# Reading a nanobody's interface with TusB

TusB is a small bacterial protein, one subunit of a sulfurtransferase complex. The site of interest combines an acidic helix with the neighboring strands and loops.

The target sequence: MLVLIKSSPDTDEGRRGLKMARDLSADIVFLQDGVYFALSEMIDGFCGTAYATEEDLALRGLRDRVNGVKVVGWEELVDMMADEEKVIGAI

The binder is a 117-residue nanobody, starting as: DVQLVESGGGVVQPGGSLRLSCVASGYTSSWLLMGWYRQAPGKEREKVAHIFSSGGTKYADSAKGRFTISRDESKNTVYLQMNSLRPEDTAAYYCRAISDDSYEDYWGQGTLVTVSS

This is the structural model for those sequences.
Amino acid sequence: MLVLIKSSPDTDEGRRGLKMARDLSADIVFLQDGVYFALSEMIDGFCGTAYATEEDLALRGLRDRVNGVKVVGWEELVDMMADEEKVIGAI
Amino acid sequence: DVQLVESGGGVVQPGGSLRLSCVASGYTSSWLLMGWYRQAPGKEREKVAHIFSSGGTKYADSAKGRFTISRDESKNTVYLQMNSLRPEDTAAYYCRAISDDSYEDYWGQGTLVTVSS
Repeated sequence: MLVLIKSSPDTDEGRRGLKMARDLSADIVFLQDGVYFALSEMIDGFCGTAYATEEDLALRGLRDRVNGVKVVGWEELVDMMADEEKVIGAI
Repeated sequence: DVQLVESGGGVVQPGGSLRLSCVASGYTSSWLLMGWYRQAPGKEREKVAHIFSSGGTKYADSAKGRFTISRDESKNTVYLQMNSLRPEDTAAYYCRAISDDSYEDYWGQGTLVTVSS
């Protein structure tokens, strides 16, 4: 199961999305403004795998500042979505 | 609301061909991913093929060289050309689409393919 988060950590939507991924024991993908989660301690102790898109990080100048996430390109993300039984989002 | 409607399923002899179609309708103007999945009785659903918005395609090993996924010019209809069909291709075939702008995940109702003599 894969949960996609497009909303930033300072939004109710982004925080609810992270909570949902934890409650479902899902893997999580941060895209658009959601990539700001990769710069915060909000994902410390997350049990699933967390990803952030390279394209969204680069667009925001964040490529060298990420912590605790795997960086994925757009084509790899599409393959991940195609291989998952359920995709939730983007939140 | 978004709907995916499959067609083209049926009964065919081994070695035969079928072409499945899936029409996506609704408010979404483009699809990030469209694909075909299948579920044989007593088995888990498995990926058969998918096509990206860029036009790139990927196939399961069981489909390579026999099946071709494609889209029409509108990019709202996806096809699966199935050649050299075998009894093990017997399954319900499902269309899937993920929207480009919201990443909403949609599944069709399925169309049955039976390969038997």

Numbering runs sequentially along each chain rather than following an antibody scheme. Each step mutates the baseline, the best design so far, and is compared with it. All structures and outcomes here are computed predictions, untested by experiment.

## 1. Positions 52, 98 and 105

Is the binder stronger with methionine in place of Phe52, proline in place of Ile98 and glycine in place of Asp105? The originals touch the target's Val78, Met81 and Val87, respectively.

No, it is predicted to be far weaker, with no reliable placement on TusB. The blame cannot be divided among the mutations.

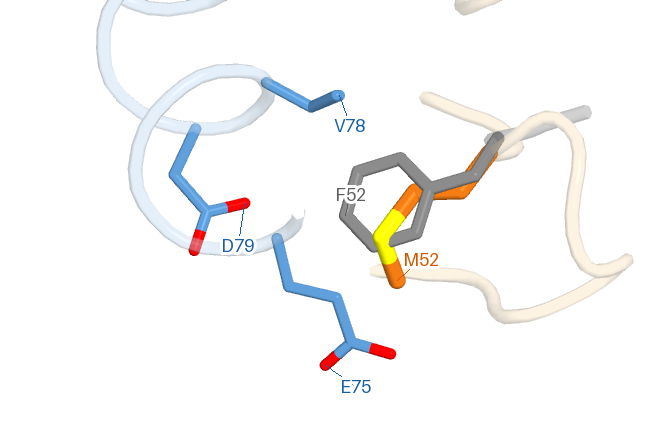
Methionine in place of Phe52, overlaid on the earlier pose near Glu75, Val78 and Asp79, with old side chains gray, new ones orange and target residues blue. Each close-up shows one of several predicted models, with close polar atoms joined by dashes; a bond that most other predictions lack is treated as absent in the text.

## 2. Position 105

Is asparagine in place of Asp105 better, worse or a tie? This CDR3 aspartate hydrogen-bonds to the backbone of the target's Val87.

Far worse, by prediction, and no convincing complex forms. Asparagine is nearly the same shape, which suggests that aspartate's charge or its paired acceptor oxygens matter.

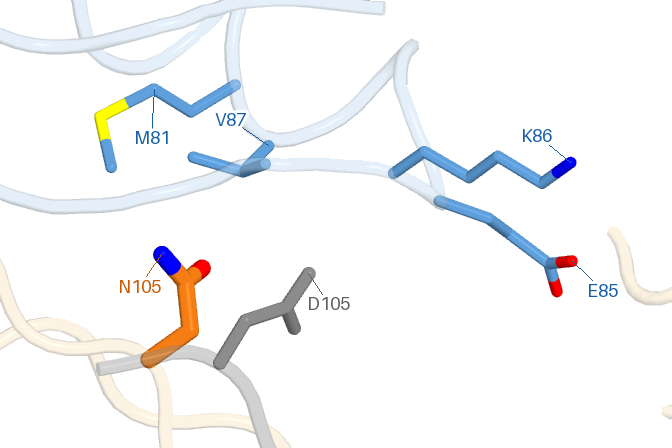
Asparagine in place of Asp105, beside the target's Glu85, Lys86 and Val87.

## 3. Positions 47, 104 and 105

Do we gain or lose with serine in place of Lys47, lysine in place of Glu104 and proline in place of Asp105? Lys47 forms a salt bridge with the target's Asp83, Glu104 grazes Gly89, and Asp105 holds Val87.

Seemingly a large loss, as the model cannot settle on a pose. Removing either the salt bridge or the aspartate could contribute.

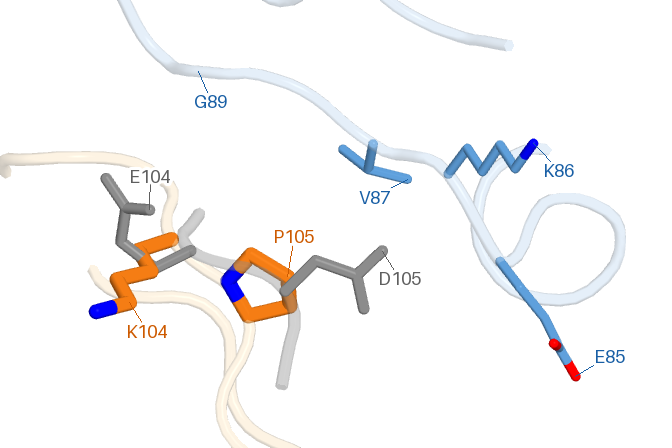
Proline in place of Asp105 and lysine in place of Glu104, near the target's Val87 and Gly89.

## 4. Position 96

Would you expect tyrosine in place of Arg96 to loosen the hold? The arginine hydrogen-bonds to the target's backbone at Met81, Ala82 and Glu84.

Yes, the predicted hold loosens. Tyrosine rests against Ala82, the binder shifts, and its Tyr37 loses a backbone bond to that residue. A phenol probably cannot replace arginine's fan of hydrogen-bond donors.

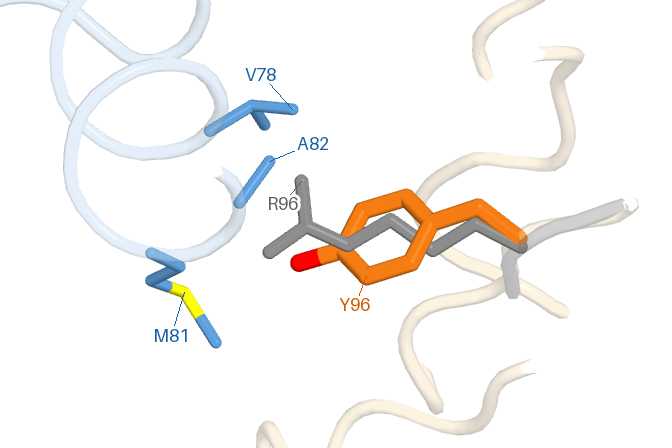
Tyrosine in place of Arg96, with the old binder overlaid on the new pose by the target's Val78, Met81 and Ala82.

## 5. Position 96

Does glutamate in place of Arg96, at those same backbone contacts, improve binding, or is it a liability?

It is a severe predicted liability, leaving no trustworthy pose. Carbonyls at the end of a helix favor donors and positive charge, and glutamate offers neither.

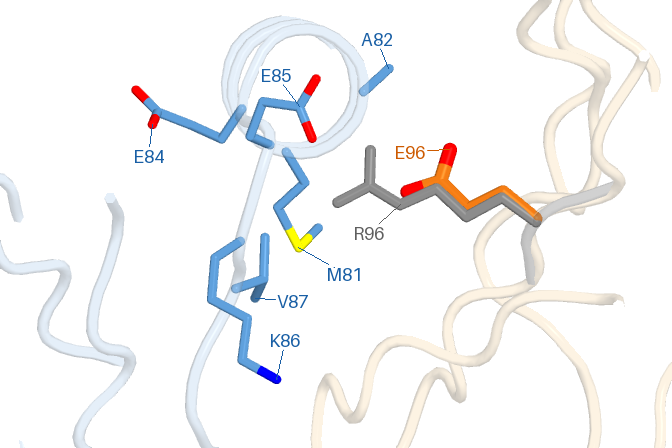
Glutamate in place of Arg96, overlaid on the earlier pose near the target's Met81, Ala82 and Glu84.

## 6. Positions 52, 98, 102 and 103

Is binding stronger with leucine in place of Phe52, valine in place of Ile98, glycine in place of Ser102 and phenylalanine in place of Tyr103? On the target, Phe52 touches Val78, Ile98 touches Met81, Ser102 bonds to Ala90's backbone, and Tyr103 sits against Leu4, Leu31, Trp74 and Ala90.

No, predicted binding is about the same. Leucine and valine keep their partners, glycine loses the backbone bond, and phenylalanine's reach extends to Leu77, Val78 and Met81. Gains and losses may cancel.

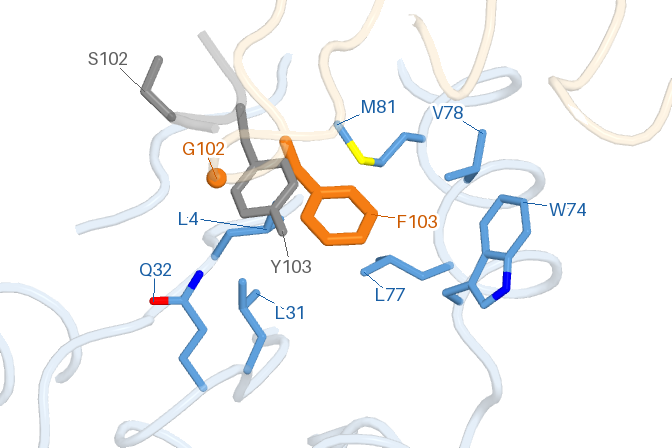
Phenylalanine in place of Tyr103 and glycine in place of Ser102, near the target's Leu4, Leu31, Gln32 and Trp74.

## 7. Position 103

How would you tag glutamate in place of Tyr103, the ring on the target's hydrophobic patch: better, worse or a tie?

Better, says the prediction, and it becomes the baseline. The pose shifts and Glu103 forms a salt bridge with the target's Arg16. The binder's Lys47 also reaches Asp79 and its Phe52 reaches Trp74, which may help repay the lost packing.

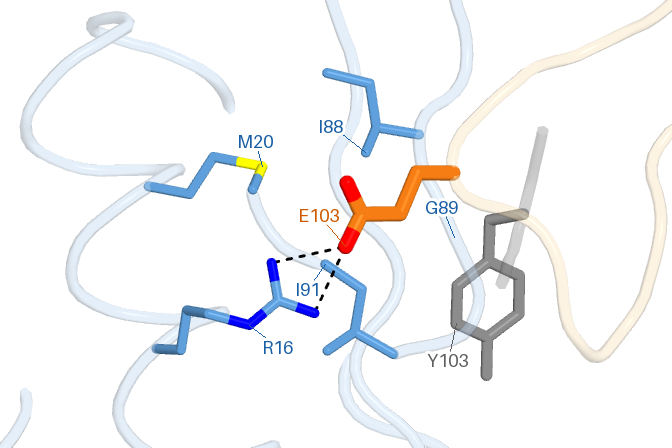
Glutamate in place of Tyr103, with the old binder overlaid on the new pose near the target's Arg16, Met20 and Gly89.

## 8. Positions 50, 52, 101 and 102

Is it a gain or a loss to put tyrosine in place of His50, valine in place of Phe52, and alanine in place of both Asp101 and Ser102? His50 touches the target's Ala82, while Phe52 covers Trp74, Leu77, Val78 and Met81. Asp101 brushes Lys6 and Ala90, and Ser102 bonds to Gly89's backbone.

Apparently a heavy loss in the model. Tyr50 adds a hydrogen bond to Asp79, but Val52 keeps only Val78 and position 102 loses its backbone bond. Those losses plausibly outweigh the addition.

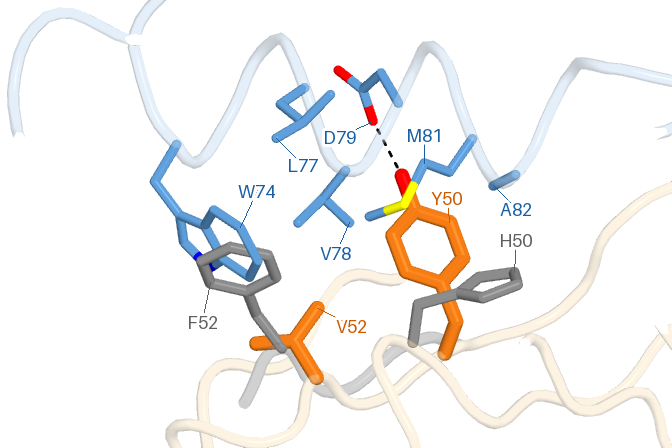
Valine in place of Phe52 and tyrosine in place of His50, against the target's Trp74, Val78, Asp79 and Ala82.

## 9. Position 100

Would glutamate in place of Asp100 loosen the hold? The aspartate's backbone hydrogen-bonds to the target's Lys6.

Yes, the modelled hold loosens greatly. Glu100 bonds to Ala90's backbone instead, and the binder's Lys58 leaves Trp74. These small changes do not explain so large a drop.

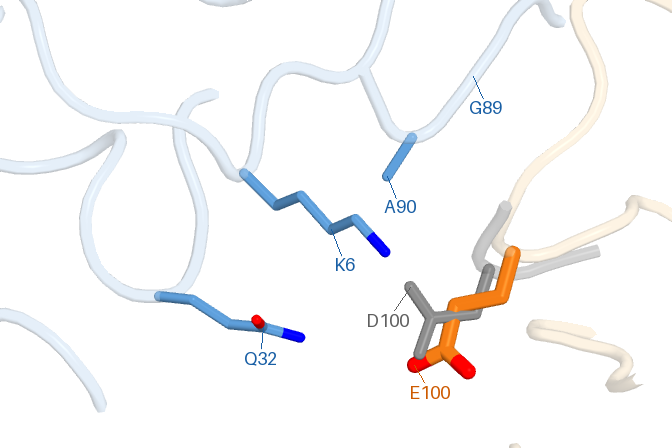
Glutamate in place of Asp100, near the target's Lys6, Gln32 and Ala90.

## 10. Positions 47, 98 and 105

Do arginine in place of Lys47, serine in place of Ile98 and asparagine in place of Asp105 help or hurt? Lys47 pairs with the target's Asp79 and Asp83, Ile98 touches Met81 and Val87, and Asp105 bonds to Val87.

They are predicted to hurt badly, and the pose is uncertain. Asn105 is a suspect, given step 2, though serine also sacrifices hydrophobic bulk.

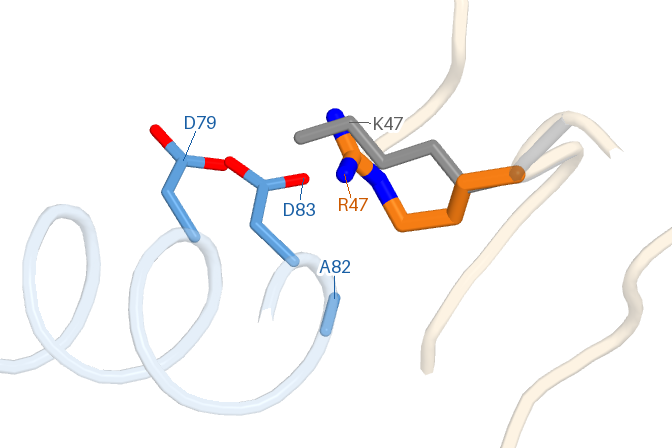
Arginine in place of Lys47, overlaid on the earlier pose by the target's Asp79, Ala82 and Asp83.

## 11. Position 102

Does glycine in place of Ser102, whose backbone bonds to the target's Gly89, make a stronger binder?

No, a far weaker one is predicted, without a dependable pose. Glycine may make the loop too flexible for this arrangement, although step 6 accommodated it in a different setting.

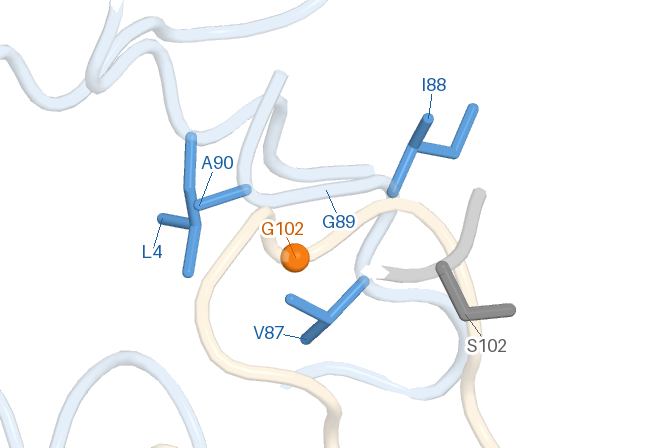
Glycine in place of Ser102, overlaid on the earlier pose near the target's Ile88, Gly89 and Ala90.

## 12. Positions 96, 101 and 105

Better, worse or a tie: tyrosine in place of both Arg96 and Asp101, plus tryptophan in place of Asp105? Arg96 and Asp105 grip the target's backbone, while Asp101 only skims Lys6 and Ala90.

Much worse in the prediction, with no credible docking. Replacing both backbone anchors with bulky rings is a likely cause.

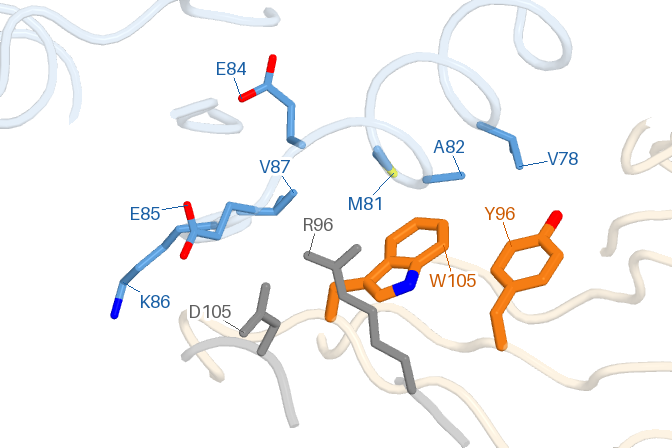
Tryptophan in place of Asp105 and tyrosine in place of Arg96, near the target's Met81, Glu84 and Val87.

## 13. Positions 52, 53 and 103

Would you call serine in place of Phe52, glycine in place of Ser53 and phenylalanine in place of Glu103 a gain or a loss? Phe52 lies on the target's helix, Ser53 has no lasting contact, and Glu103 pairs with Arg16.

Seemingly a gain in predicted binding, and all three carry forward. The pose shifts, setting Phe103 against Leu4, Leu31, Trp74 and Ala90. Ser52 hydrogen-bonds to the target's Glu75, and His50 to its Asp79. A ring on the greasy patch and polar groups by the acids look well matched, though no mutation is isolated.

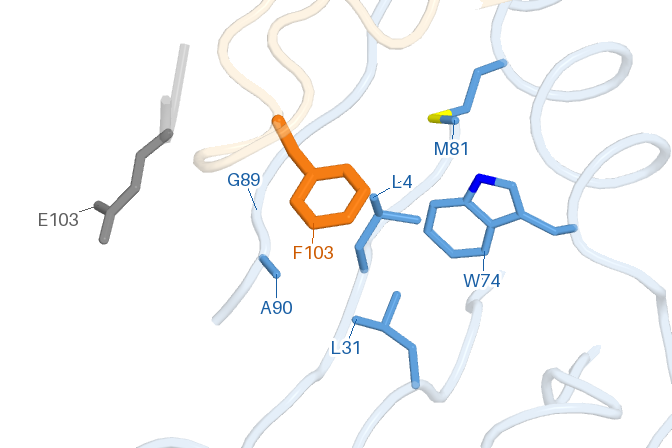
Phenylalanine in place of Glu103, with the old binder overlaid on the new pose by the target's Leu4, Leu31, Trp74 and Ala90.

## 14. Positions 29, 102, 104 and 105

Does the hold loosen with glycine in place of Ser29, threonine in place of Ser102, aspartate in place of Glu104 and asparagine in place of Asp105? Ser29 and Glu104 lack steady contacts, Ser102 grazes the target's Gly89 and Ala90, and Asp105 bonds to Val87.

Yes, it is predicted to loosen. Thr102 gains a backbone bond to Ala90, but Asn105 and Ile98 both lose Val87, probably the costlier change.

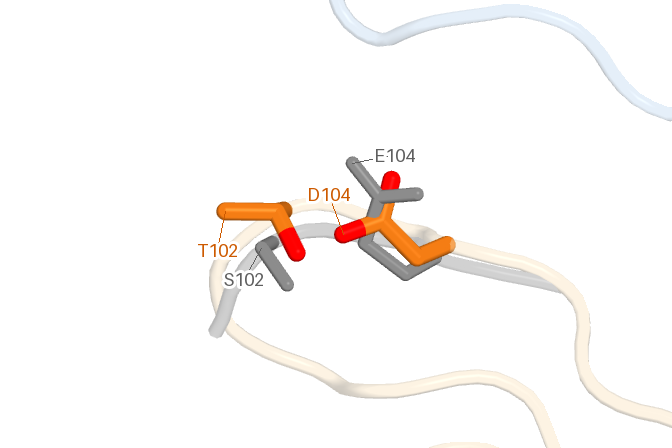
Threonine in place of Ser102 and aspartate in place of Glu104, with no target residue near enough to draw.

## 15. Position 100

Is glutamate in place of Asp100 an improvement or a liability, now that the aspartate has no steady target contact?

Neither: it is about neutral in the model, and the baseline stays. Glutamate finds no partner either. The contrast with step 9 suggests that a mutation's cost depends on the pose.

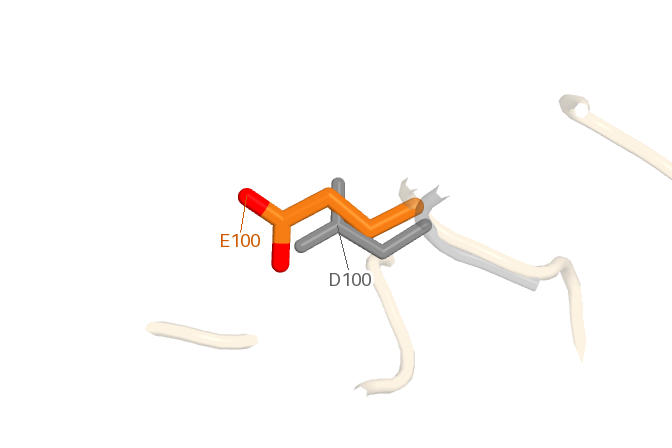
Glutamate in place of Asp100, with no target residue within drawing range.

## 16. Positions 96, 103 and 105

Is the binder stronger with lysine in place of Arg96, tyrosine in place of Phe103 and serine in place of Asp105? Arg96 bonds to the target's Met81 and Glu84, Phe103 fills the hydrophobic patch, and Asp105 holds Val87.

No, it is computed to be far weaker. Lysine and tyrosine keep the same partners, but serine loses the Val87 bond. That is the visible suspect, although the others may contribute.

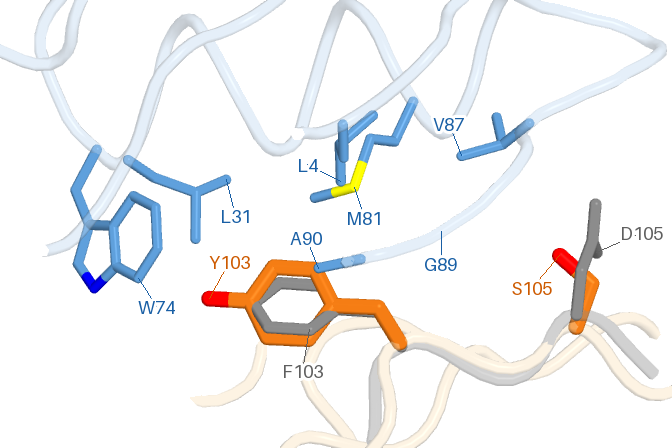
Tyrosine in place of Phe103 and serine in place of Asp105, near the target's Leu4, Leu31, Trp74 and Val87.

## 17. Positions 52, 103 and 105

Which tag fits tryptophan in place of both Ser52 and Asp105, with tyrosine in place of Phe103: better, worse or tie? These positions meet the target's Glu75, Val87 and hydrophobic patch, respectively.

Far worse, by prediction, with no clear binding arrangement. The tryptophans may crowd the interface while removing its hydrogen bonds.

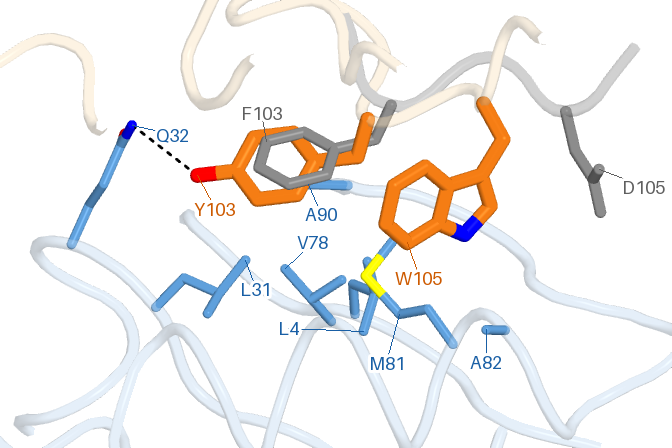
Tyrosine in place of Phe103 and tryptophan in place of Asp105, near the target's Leu4, Leu31, Met81 and Ala90.

## 18. Position 50

Is isoleucine in place of His50 a gain or a loss? The histidine hydrogen-bonds to the target's Asp79 and leans on Ala82.

It looks like a predicted loss. Isoleucine keeps only Ala82, and the binder's Leu33 slips off Val78 and Met81. A polar group probably suits this spot beside Asp79 better.

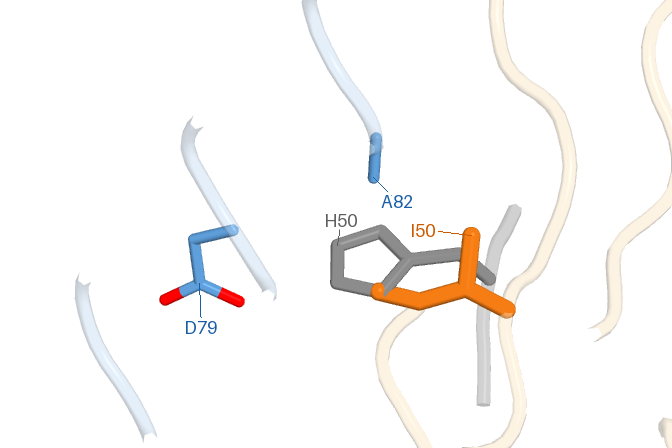
Isoleucine in place of His50, beside the target's Asp79 and Ala82.

## 19. Positions 32, 56, 100 and 104

Would you expect a looser hold with alanine in place of both Leu32 and Glu104, arginine in place of Gly56 and glutamate in place of Asp100? Only Leu32 has steady contacts, with the target's Trp74, Val78 and Met81.

No, the predicted hold tightens, and all four are kept. Arg56 forms salt bridges with Glu75 and Asp79 and bonds to Glu75's backbone. The other new residues only brush the target, while Phe103 gains Met81. Arginine on the acidic helix is the likeliest contributor, but it is not tested alone.

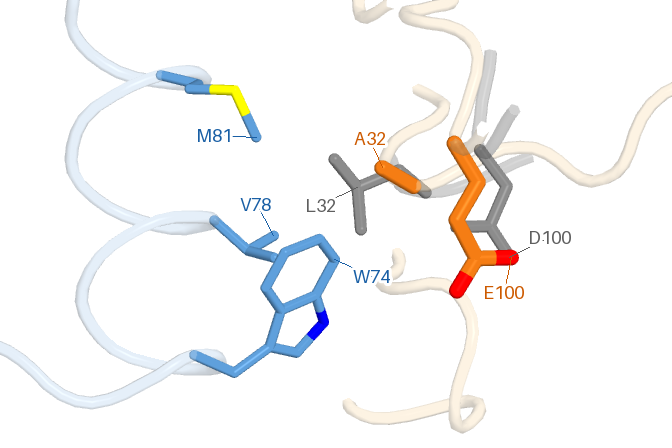
Alanine in place of Leu32 and glutamate in place of Asp100, near the target's Trp74, Val78 and Met81.

## What TusB wants

The design from step 19 is the best overall, with a confidently modelled interface and far better predicted binding than the start.

Its sequence: DVQLVESGGGVVQPGGSLRLSCVASGYTSSWALMGWYRQAPGKEREKVAHISGSGRTKYADSAKGRFTISRDESKNTVYLQMNSLRPEDTAAYYCRAISEDSFADYWGQGTLVTVSS

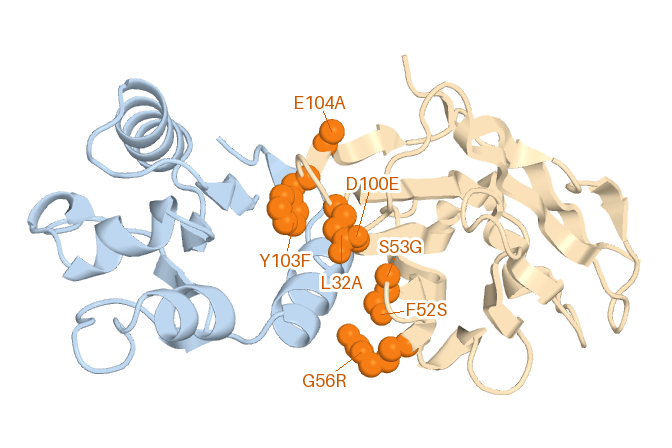
The final complex, with TusB pale blue, the binder pale orange and side chains that differ from the start as orange spheres.

The predictions favor anchoring to the target's exposed backbone. The binder's Arg96 donates hydrogen bonds to Met81, Glu84 and Glu85, while Asp105 holds Val87. Tyr37 and Ser102 add bonds to Ala82 and Ala90.

Along the acidic helix, they favor positive and polar side chains: Lys47 for the target's Asp83, His50 and Lys58 for Asp79, serines 52 and 54 for Glu75, and Arg56 spanning Glu75 and Asp79.

The hydrophobic surface takes the binder's Phe103 against Leu4, Leu31, Trp74 and Met81, with Leu33 and Ile98 packing nearby. Position 103 allows some freedom, since glutamate also does well in a shifted pose.

Above all, the predictions argue against replacing Arg96 or Asp105, as every variant that does so falls behind. They also discourage isoleucine at 50, and counsel care at 100 and 102, where tolerance appears to depend on the surrounding design.